# A nanobody on the surface of Cas2

The surface this nanobody covers includes the end of a helix, the turn and strand that follow it, and part of a proline-rich tail. It belongs to the CRISPR-associated endoribonuclease Cas2 from Tepidiforma.

Target sequence: MDERWYAIAYDIPDNRRREALATWLEGWGERVQRSVFEFQLRPSEFARMLAGIRARIDPAVDQVRVYHLGARGYRSIEVPAGPPARPRPRWFIV

Starting nanobody: QVQLVESGGGLVQPGRSLRLSCAASGYTVRTNRMAWYRQAPGKQRELVASIWKYAGPRYADSVKGRFTISRDNGKNTVYLQMNSLKPEDTAVYYCNVGRYNYWGQGTQVTVSS

Predicted starting complex, target first:
């Protein structure tokens, strides 16, 4: 299939760069924690997103990790607390 | 605060088409992701289609090739074109913005012969 699953976690000390990166990532995928995003993207979309990450960080001090999850990894995400990775039955969501 | 108003639902025969609209108004919801979900009686609410600011649309396998999500140039309205409708598409369809934060009240789609 075309689409693949990714997670990105980052630690960026500078507030301005951190906000700029978060704003960029929010156009591509779901913010699941303050500095963690999850994505379902085609490889060409991922390449464009990654280019934008590189443009917004300072590699001397910023840390960004990209995890290629695969379909099995994505479906196996456990969420003991916080919003679920995927929709729940209506009595859990509503 | 955000308000979402769905419209375009109705009763149709199998094989027909409907076009759903969702207008989002109000303050502060980032329009990075807009989505359609559906919920049939007694079943889980399920993602039907989503569209992102920079990434193209995504579809549930059950609707791929039949449904098309789109956004207008004004950015605060999302559409769902539903072609080749089947009885199993019968559900209340909900518009969603901000992951799980903002939901419309839903519009009923009923497909029966």
């Amino acid at each position: 299939m075309d689409e693949r699953w990714y997670a990105i976690a980052y630690d960026i000390p500078d507030n301005r760069r951190r906000e700029a990166l978060a704003t960029w990532l929010e156009g591509w995928g779901e913010r699941v924690q303050r500095s963690v995003f999850e994505f379902q993207l085609r490889p060409s979309e991922f390449a464009r997103m990654l280019a934008g990450i590189r443009a917004r960080i300072d590699p001397a001090v910023d840390q960004v990790r990209v995890y290629h999850l695969g379909a099995r990894g994505y479906r196996s995400i456990e969420v003991p607390a916080g919003p679920p990775a995927r929709p729940r039955p209506r009595w859990f969501i509503v | 605060q955000v308000q979402l108003v769905e419209s375009g639902g109705g009763l149709v025969q199998p094989g027909r088409s409907l076009r759903l609209s969702c207008a989002a108004s109000g303050y502060t919801v980032r329009t990075n992701r807009m989505a359609w979900y559906r919920q049939a009686p007694g079943k889980q609410r399920e993602l039907v289609a989503s569209i992102w600011k920079y990434a193209g649309p995504r579809y549930a396998d059950s609707v791929k090739g039949r449904f098309t999500i789109s956004r207008d140039n004004g950015k605060n309205t999302v559409y769902l074109q539903m072609n080749s409708l089947k009885p199993e598409d019968t559900a209340v369809y909900y518009c969603n913005v901000g992951r799980y934060n903002y939901w419309g009240q839903g519009t009923q789609v009923t497909v029966s012969s």

Numbering runs sequentially along each chain rather than by an antibody scheme, and residues are the binder's unless marked as the target's. The structures are computed, so read every effect on binding as a prediction, not a measurement.

## CDR2 and its neighboring loops

The first step is Y54V+Y100W. Tyr54 lies against target Trp24, Gly27 and Trp28, with a backbone hydrogen bond to that glycine, while Tyr100 rests on target Pro84. The predicted call on binding is strongly unfavorable. No reliable pose emerges, though valine may be too small to cover the tryptophans.

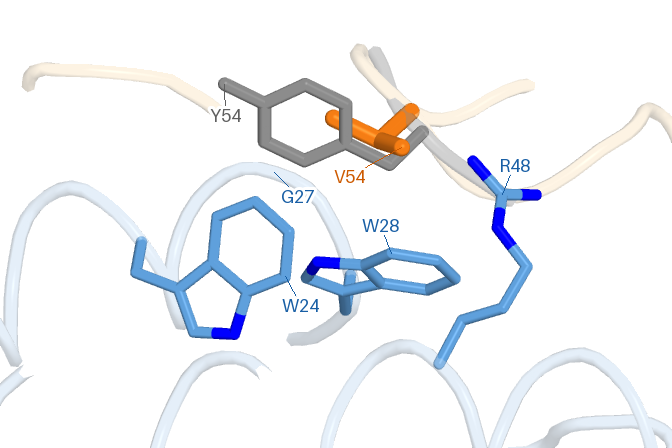
Y54V near target Trp24, Gly27 and Trp28, with the old side chain gray, the new one orange and target residues blue. Here and below, any dashes link polar atoms that lie close in one sampled model; the description keeps to bonds found in a majority of the models.

Y54V+R58Y+Y100W also replaces Arg58, which forms salt bridges with target Glu3 and Glu45 and touches target Gln40. This variant is predicted to bind far more loosely. Its placement is again uncertain, so the extra substitution's effect cannot be separated.

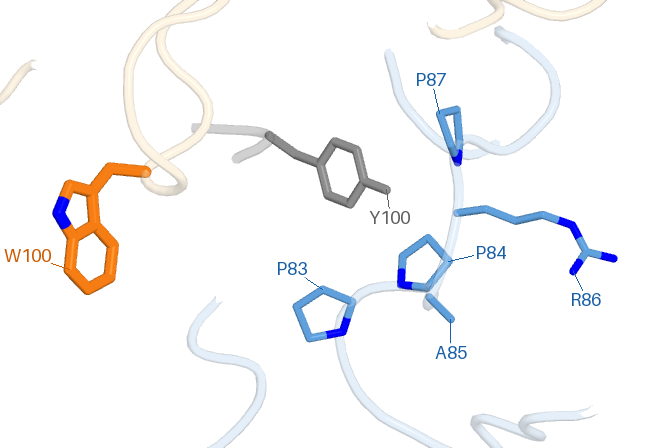
Y100W near target Pro84 and Arg86, with the variant laid onto the earlier pose.

In T31F+N32D+A55G, Thr31 has no steady contact, Asn32 touches target Glu26, and Ala55 touches target Trp28. The computed result is a loss relative to the best design so far, still the starting one. Phe31 finds no partner. Gly55 bonds to the backbone of target Gly27 but gives up the tryptophan contact, and Asp32 probably repels target Glu26.

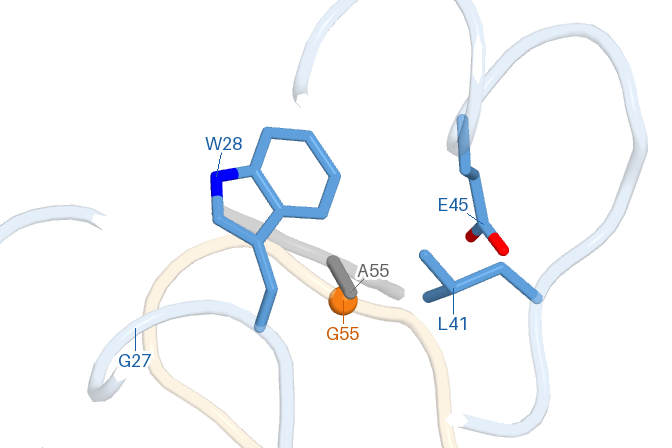
A55G near target Gly27 and Trp28.

## Around target Glu30

W52F+R99Y changes Trp52, which spans target Gly27 through Glu30, and Arg99, which pairs with target Glu30 and bonds to the backbone of target Pro84. Think of it as a predicted upgrade to binding, and both substitutions carry forward. The pose shifts: Phe52 covers the same stretch, while Tyr99 meets target Arg31, Gln33 and Arg34, bonding to the last one's backbone. New hydrogen bonds join Asn32, Ser50 and Ala55 to target Thr23, Glu30 and Gly27, respectively, although Lys53 and Gly56 lose theirs. The benefit may come from this overall reseating.

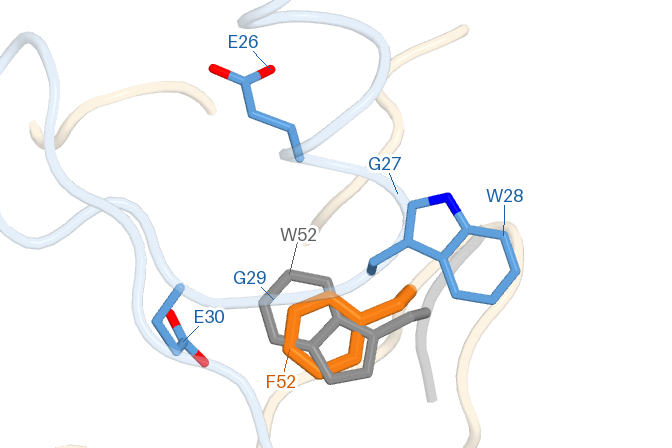
W52F beside target Gly27 through Glu30.

F52L+K53T replaces that Phe52 ring and Lys53, which now only grazes target Gly27. Relative to the best design so far, it makes a much poorer predicted binder. The pose moves, Thr53 remains marginal, and Leu52 reaches only target Trp28 and Gly29. A flat ring probably covers this glycine-rich turn better than a branched chain.

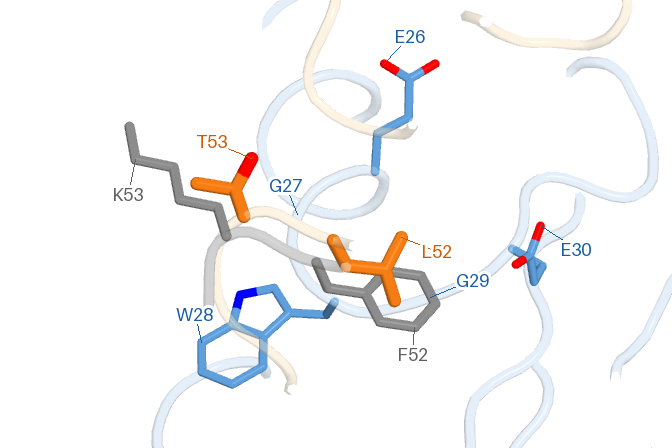
F52L+K53T near target Gly27, Trp28 and Gly29.

R33L+S50G+Y99Q alters Arg33 and Ser50, which hold target Glu30 by a salt bridge and a hydrogen bond, and Tyr99, beside target Arg31, Gln33 and Arg34. The trio confers greatly diminished binding in the model. In a shifted pose, Leu33 only brushes the target, and Gly50 and Gln99 make no steady contact. Stripping the glutamate of both polar partners is a likely cost.

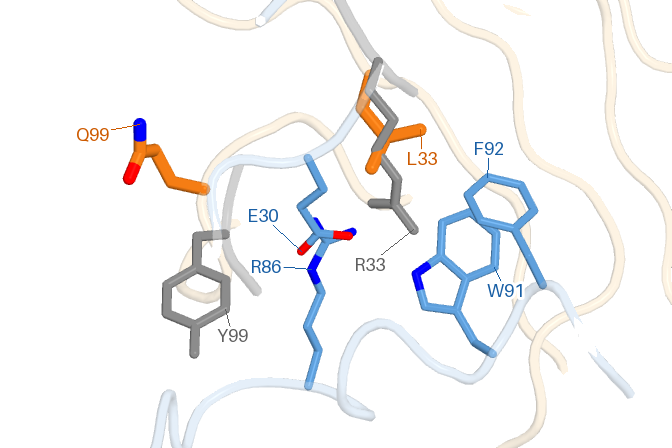
Y99Q and R33L with target Glu30 and Arg86, the old binder laid onto the new pose.

R33N+K53R changes Arg33, paired with target Glu30, and Lys53, at the edge of target Gly27. The computed verdict on binding is very unfavorable. Arg53 adds no real contact, and neutral Asn33 cannot form the salt bridge. The pose shifts and the bonds from Asn32 and Ser50 disappear, suggesting that Arg33 helps seat its neighbors.

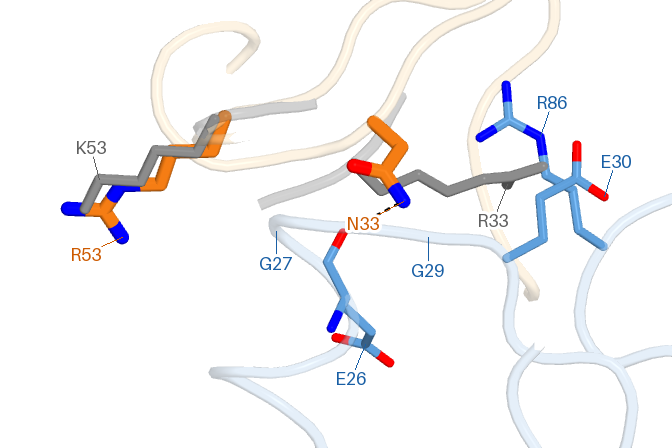
R33N+K53R near target Gly27 and Glu30.

## The helix face and its flanks

Y54N+R58D+Y100T replaces Tyr54 on the target's tryptophans, Arg58 at target Glu3 and Gln40, and Tyr100, now skimming target Arg31. With these in place, the binder is expected to hold far more loosely. There is no trustworthy pose, but losing a ring and placing an acid near target Glu3 could both hurt.

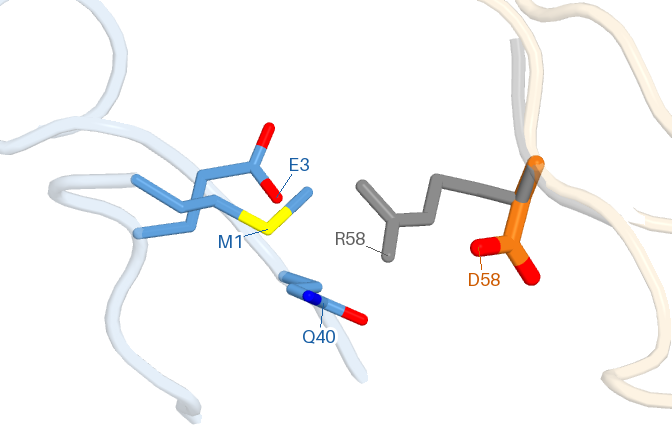
R58D near target Glu3 and Gln40, with the variant laid onto the earlier pose.

N32D+K53G+Y54R changes three residues around target Gly27. Asn32 also contacts target Thr23 and Glu26, Lys53 is peripheral, and Tyr54 covers the tryptophans. The modeled result is a large loss of binding. Gly53 stays peripheral, and Asp32 retains only target Gly27. Arg54 keeps the tyrosine's partners, a reminder that the same neighbors need not mean the same fit.

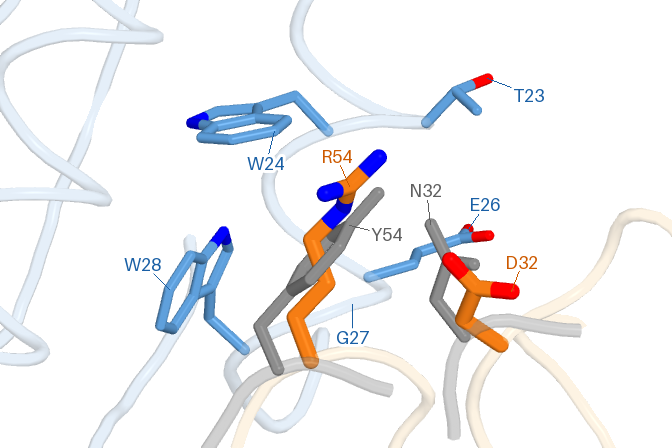
Y54R and N32D near target Thr23, Trp24, Glu26 and Trp28.

Y54F+G56E removes the hydroxyl from Tyr54, at target Trp24 and Trp28, and gives a side chain to Gly56, which grazes target Glu45. Think of it as a steep predicted downgrade. No dependable pose results. Glu56 might repel that glutamate, but the hydroxyl could matter too.

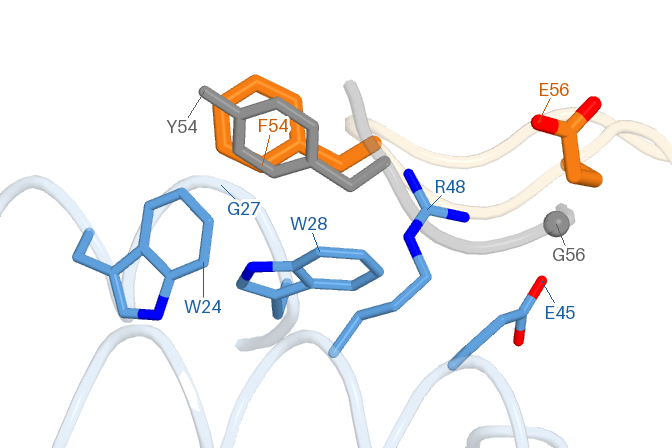
Y54F+G56E near target Trp24, Trp28 and Glu45.

N32D+F52W+Y99R changes Asn32, bonded to target Thr23, and returns Phe52 on the turn and Tyr99 near target Arg34 to their starting identities. This makes a poorer predicted binder than the best design so far. The pose shifts, Trp52 misses target Gly27, and Arg99 contacts only target Arg31. Arg33 and Ser50 release target Glu30, and Asp32 faces target Glu26. These costs apparently outweigh the bonds regained by Lys53 and Gly56.

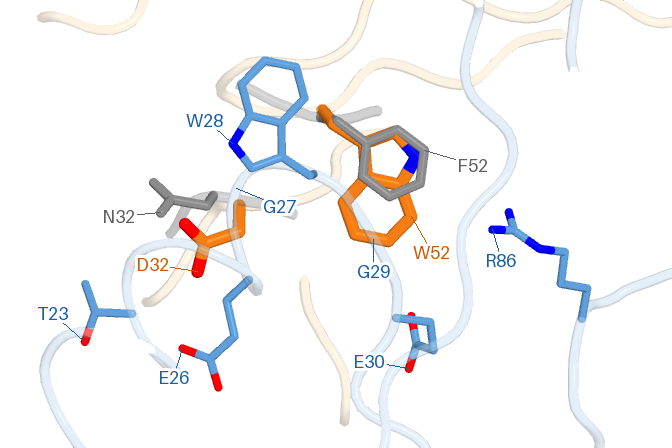
F52W and N32D near target Glu26, Trp28 and Glu30.

## CDR3 and the rim of the interface

K53N+Y99T+Y100N replaces Tyr99, against target Arg31, Gln33 and Arg34, and the lightly engaged Lys53 and Tyr100. Judged against the best design so far, it confers about the same predicted binding and is not kept. Asn53 and Asn100 contribute little contact. In the shifted pose, Thr99 touches target Arg31 and hydrogen-bonds to target Glu26, perhaps compensating for the ring.

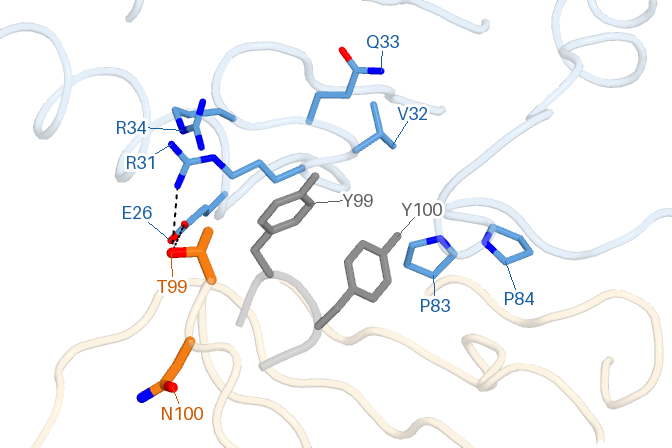
Y99T and Y100N near target Glu26, Arg31 and Arg34.

Y54R+Y99F+Y100F changes the tyrosines at target Trp24 and Trp28, at target Arg31 through Arg34, and at the fringe of target Arg31, respectively. The predicted call is sharply unfavorable. Without a settled pose, contacts cannot explain it, though Y54R also appeared in an earlier loss.

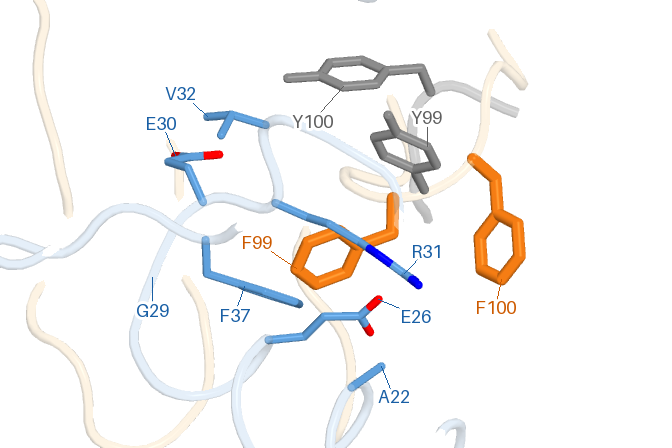
Y99F and Y100F near target Glu26 and Arg31, with the variant laid onto the earlier pose.

R58K+Y100N+Y102Q changes Arg58, at target Glu3 and Gln40, along with Tyr100, which skims target Arg31, and Tyr102, which has no steady partner. This variant is predicted to bind more tightly, and all three substitutions carry forward. Lys58 keeps the salt bridge and adds a hydrogen bond to the backbone of target Gln40. Asn100 and Gln102 make no steady contact, while framework Leu47 and Ala60 now reach target Glu30 and Pro87. Lysine may fit more snugly, but no variant isolates it.

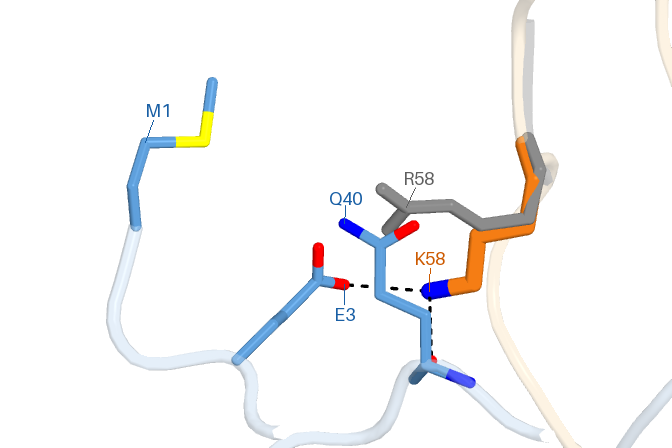
R58K near target Glu3 and Gln40.

## Along CDR2

Y54F+G56S revisits Tyr54 on the target's tryptophans and Gly56 near target Glu45. The computed result is a large loss relative to the best design so far, with no reliable pose. Serine is uncharged, so repulsion cannot explain both Y54F+G56E and this variant. The hydroxyl of Tyr54, the flexibility of Gly56, or both may matter.

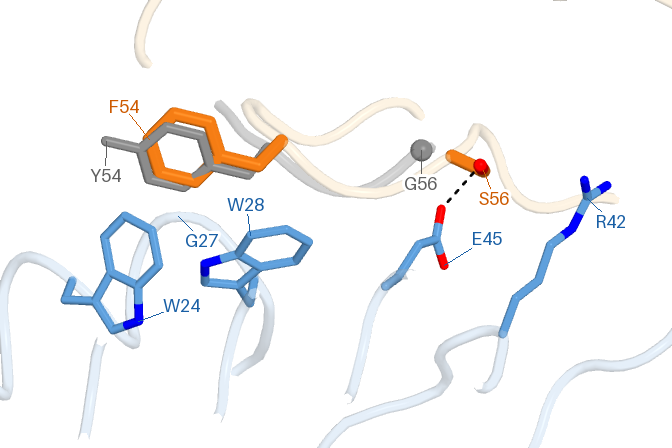
Y54F+G56S near target Trp24, Trp28 and Glu45.

S50Y+F52K+Y59H replaces Ser50, bonded to target Glu30, Phe52 on the turn, and Tyr59, which brushes target Pro87. Think of it as a major predicted downgrade. Lys52 gains a salt bridge to target Glu30 and bonds to the target's backbone. However, Tyr50 merely leans on that glutamate, His59 has no steady contact, and the shifted pose breaks Asn32's bond to target Thr23. The new polar contacts apparently cannot repay the disturbed fit.

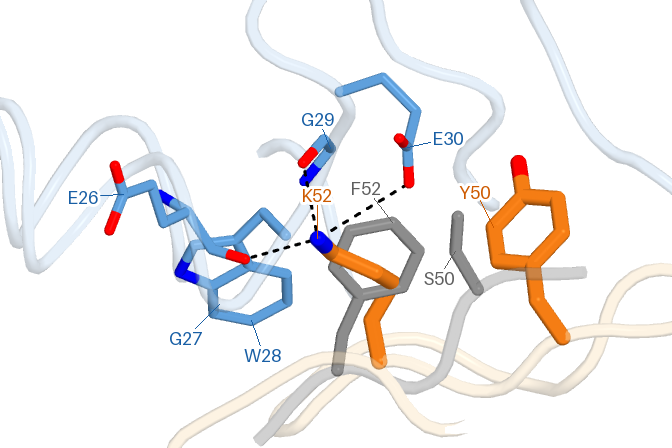
F52K and S50Y near target Glu26, Gly29 and Glu30.

N32S+Y54D+A55G shrinks Asn32, at target Thr23, Glu26 and Gly27, along with Tyr54 and Ala55, which share target Trp28. It makes a much poorer predicted binder. Ser32 keeps only target Glu26, Asp54 loses target Trp24, and Gly55 loses target Trp28. Both backbone bonds to target Gly27 survive, which points to lost side-chain contacts as the cause.

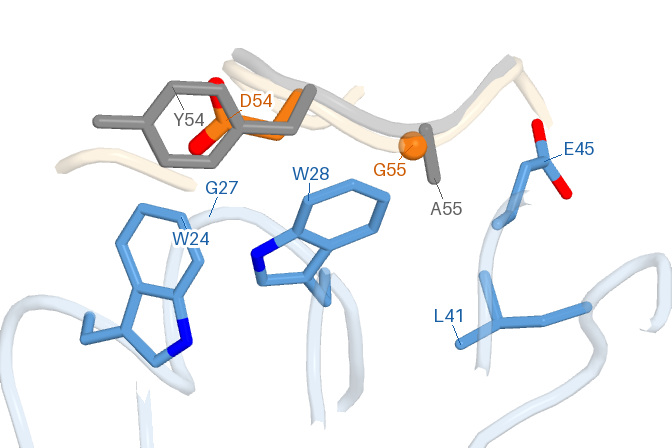
Y54D and A55G near target Trp24, Gly27 and Trp28.

## What this surface asks of a binder

The best design overall carries W52F+R58K+R99Y+Y100N+Y102Q. It is predicted to bind far better than the start, with moderate confidence in the modeled interface.

Final nanobody: QVQLVESGGGLVQPGRSLRLSCAASGYTVRTNRMAWYRQAPGKQRELVASIFKYAGPKYADSVKGRFTISRDNGKNTVYLQMNSLKPEDTAVYYCNVGYNNQWGQGTQVTVSS

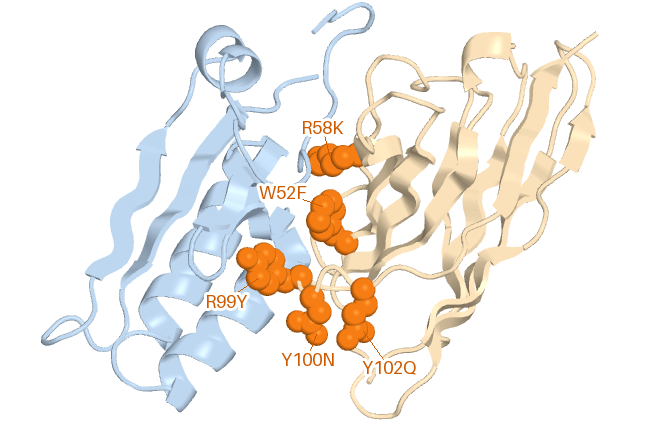
The final complex, with the target pale blue, the binder pale orange and side chains that differ from the start as orange spheres.

The predictions favor aromatic cover around the target's helix end: Phe52 over the turn and Tyr54 on target Trp24 and Trp28, supported by Ala55 and backbone bonds to target Gly27. They also favor complementing the target's acids, with Arg33 and small, polar Ser50 at target Glu30, Lys58 at target Glu3, and neutral Asn32 beside target Glu26. Tyr99 extends the interface to target Arg34, although a threonine variant does about as well, and positions 100 and 102 need no ring.

The models argue against acids at 32, 56 or 58, nonaromatic residues at 52, and removing Arg33's charge. Every variant that replaces Tyr54 fares far worse. Since substitutions always come in groups here, each of these preferences remains an inference.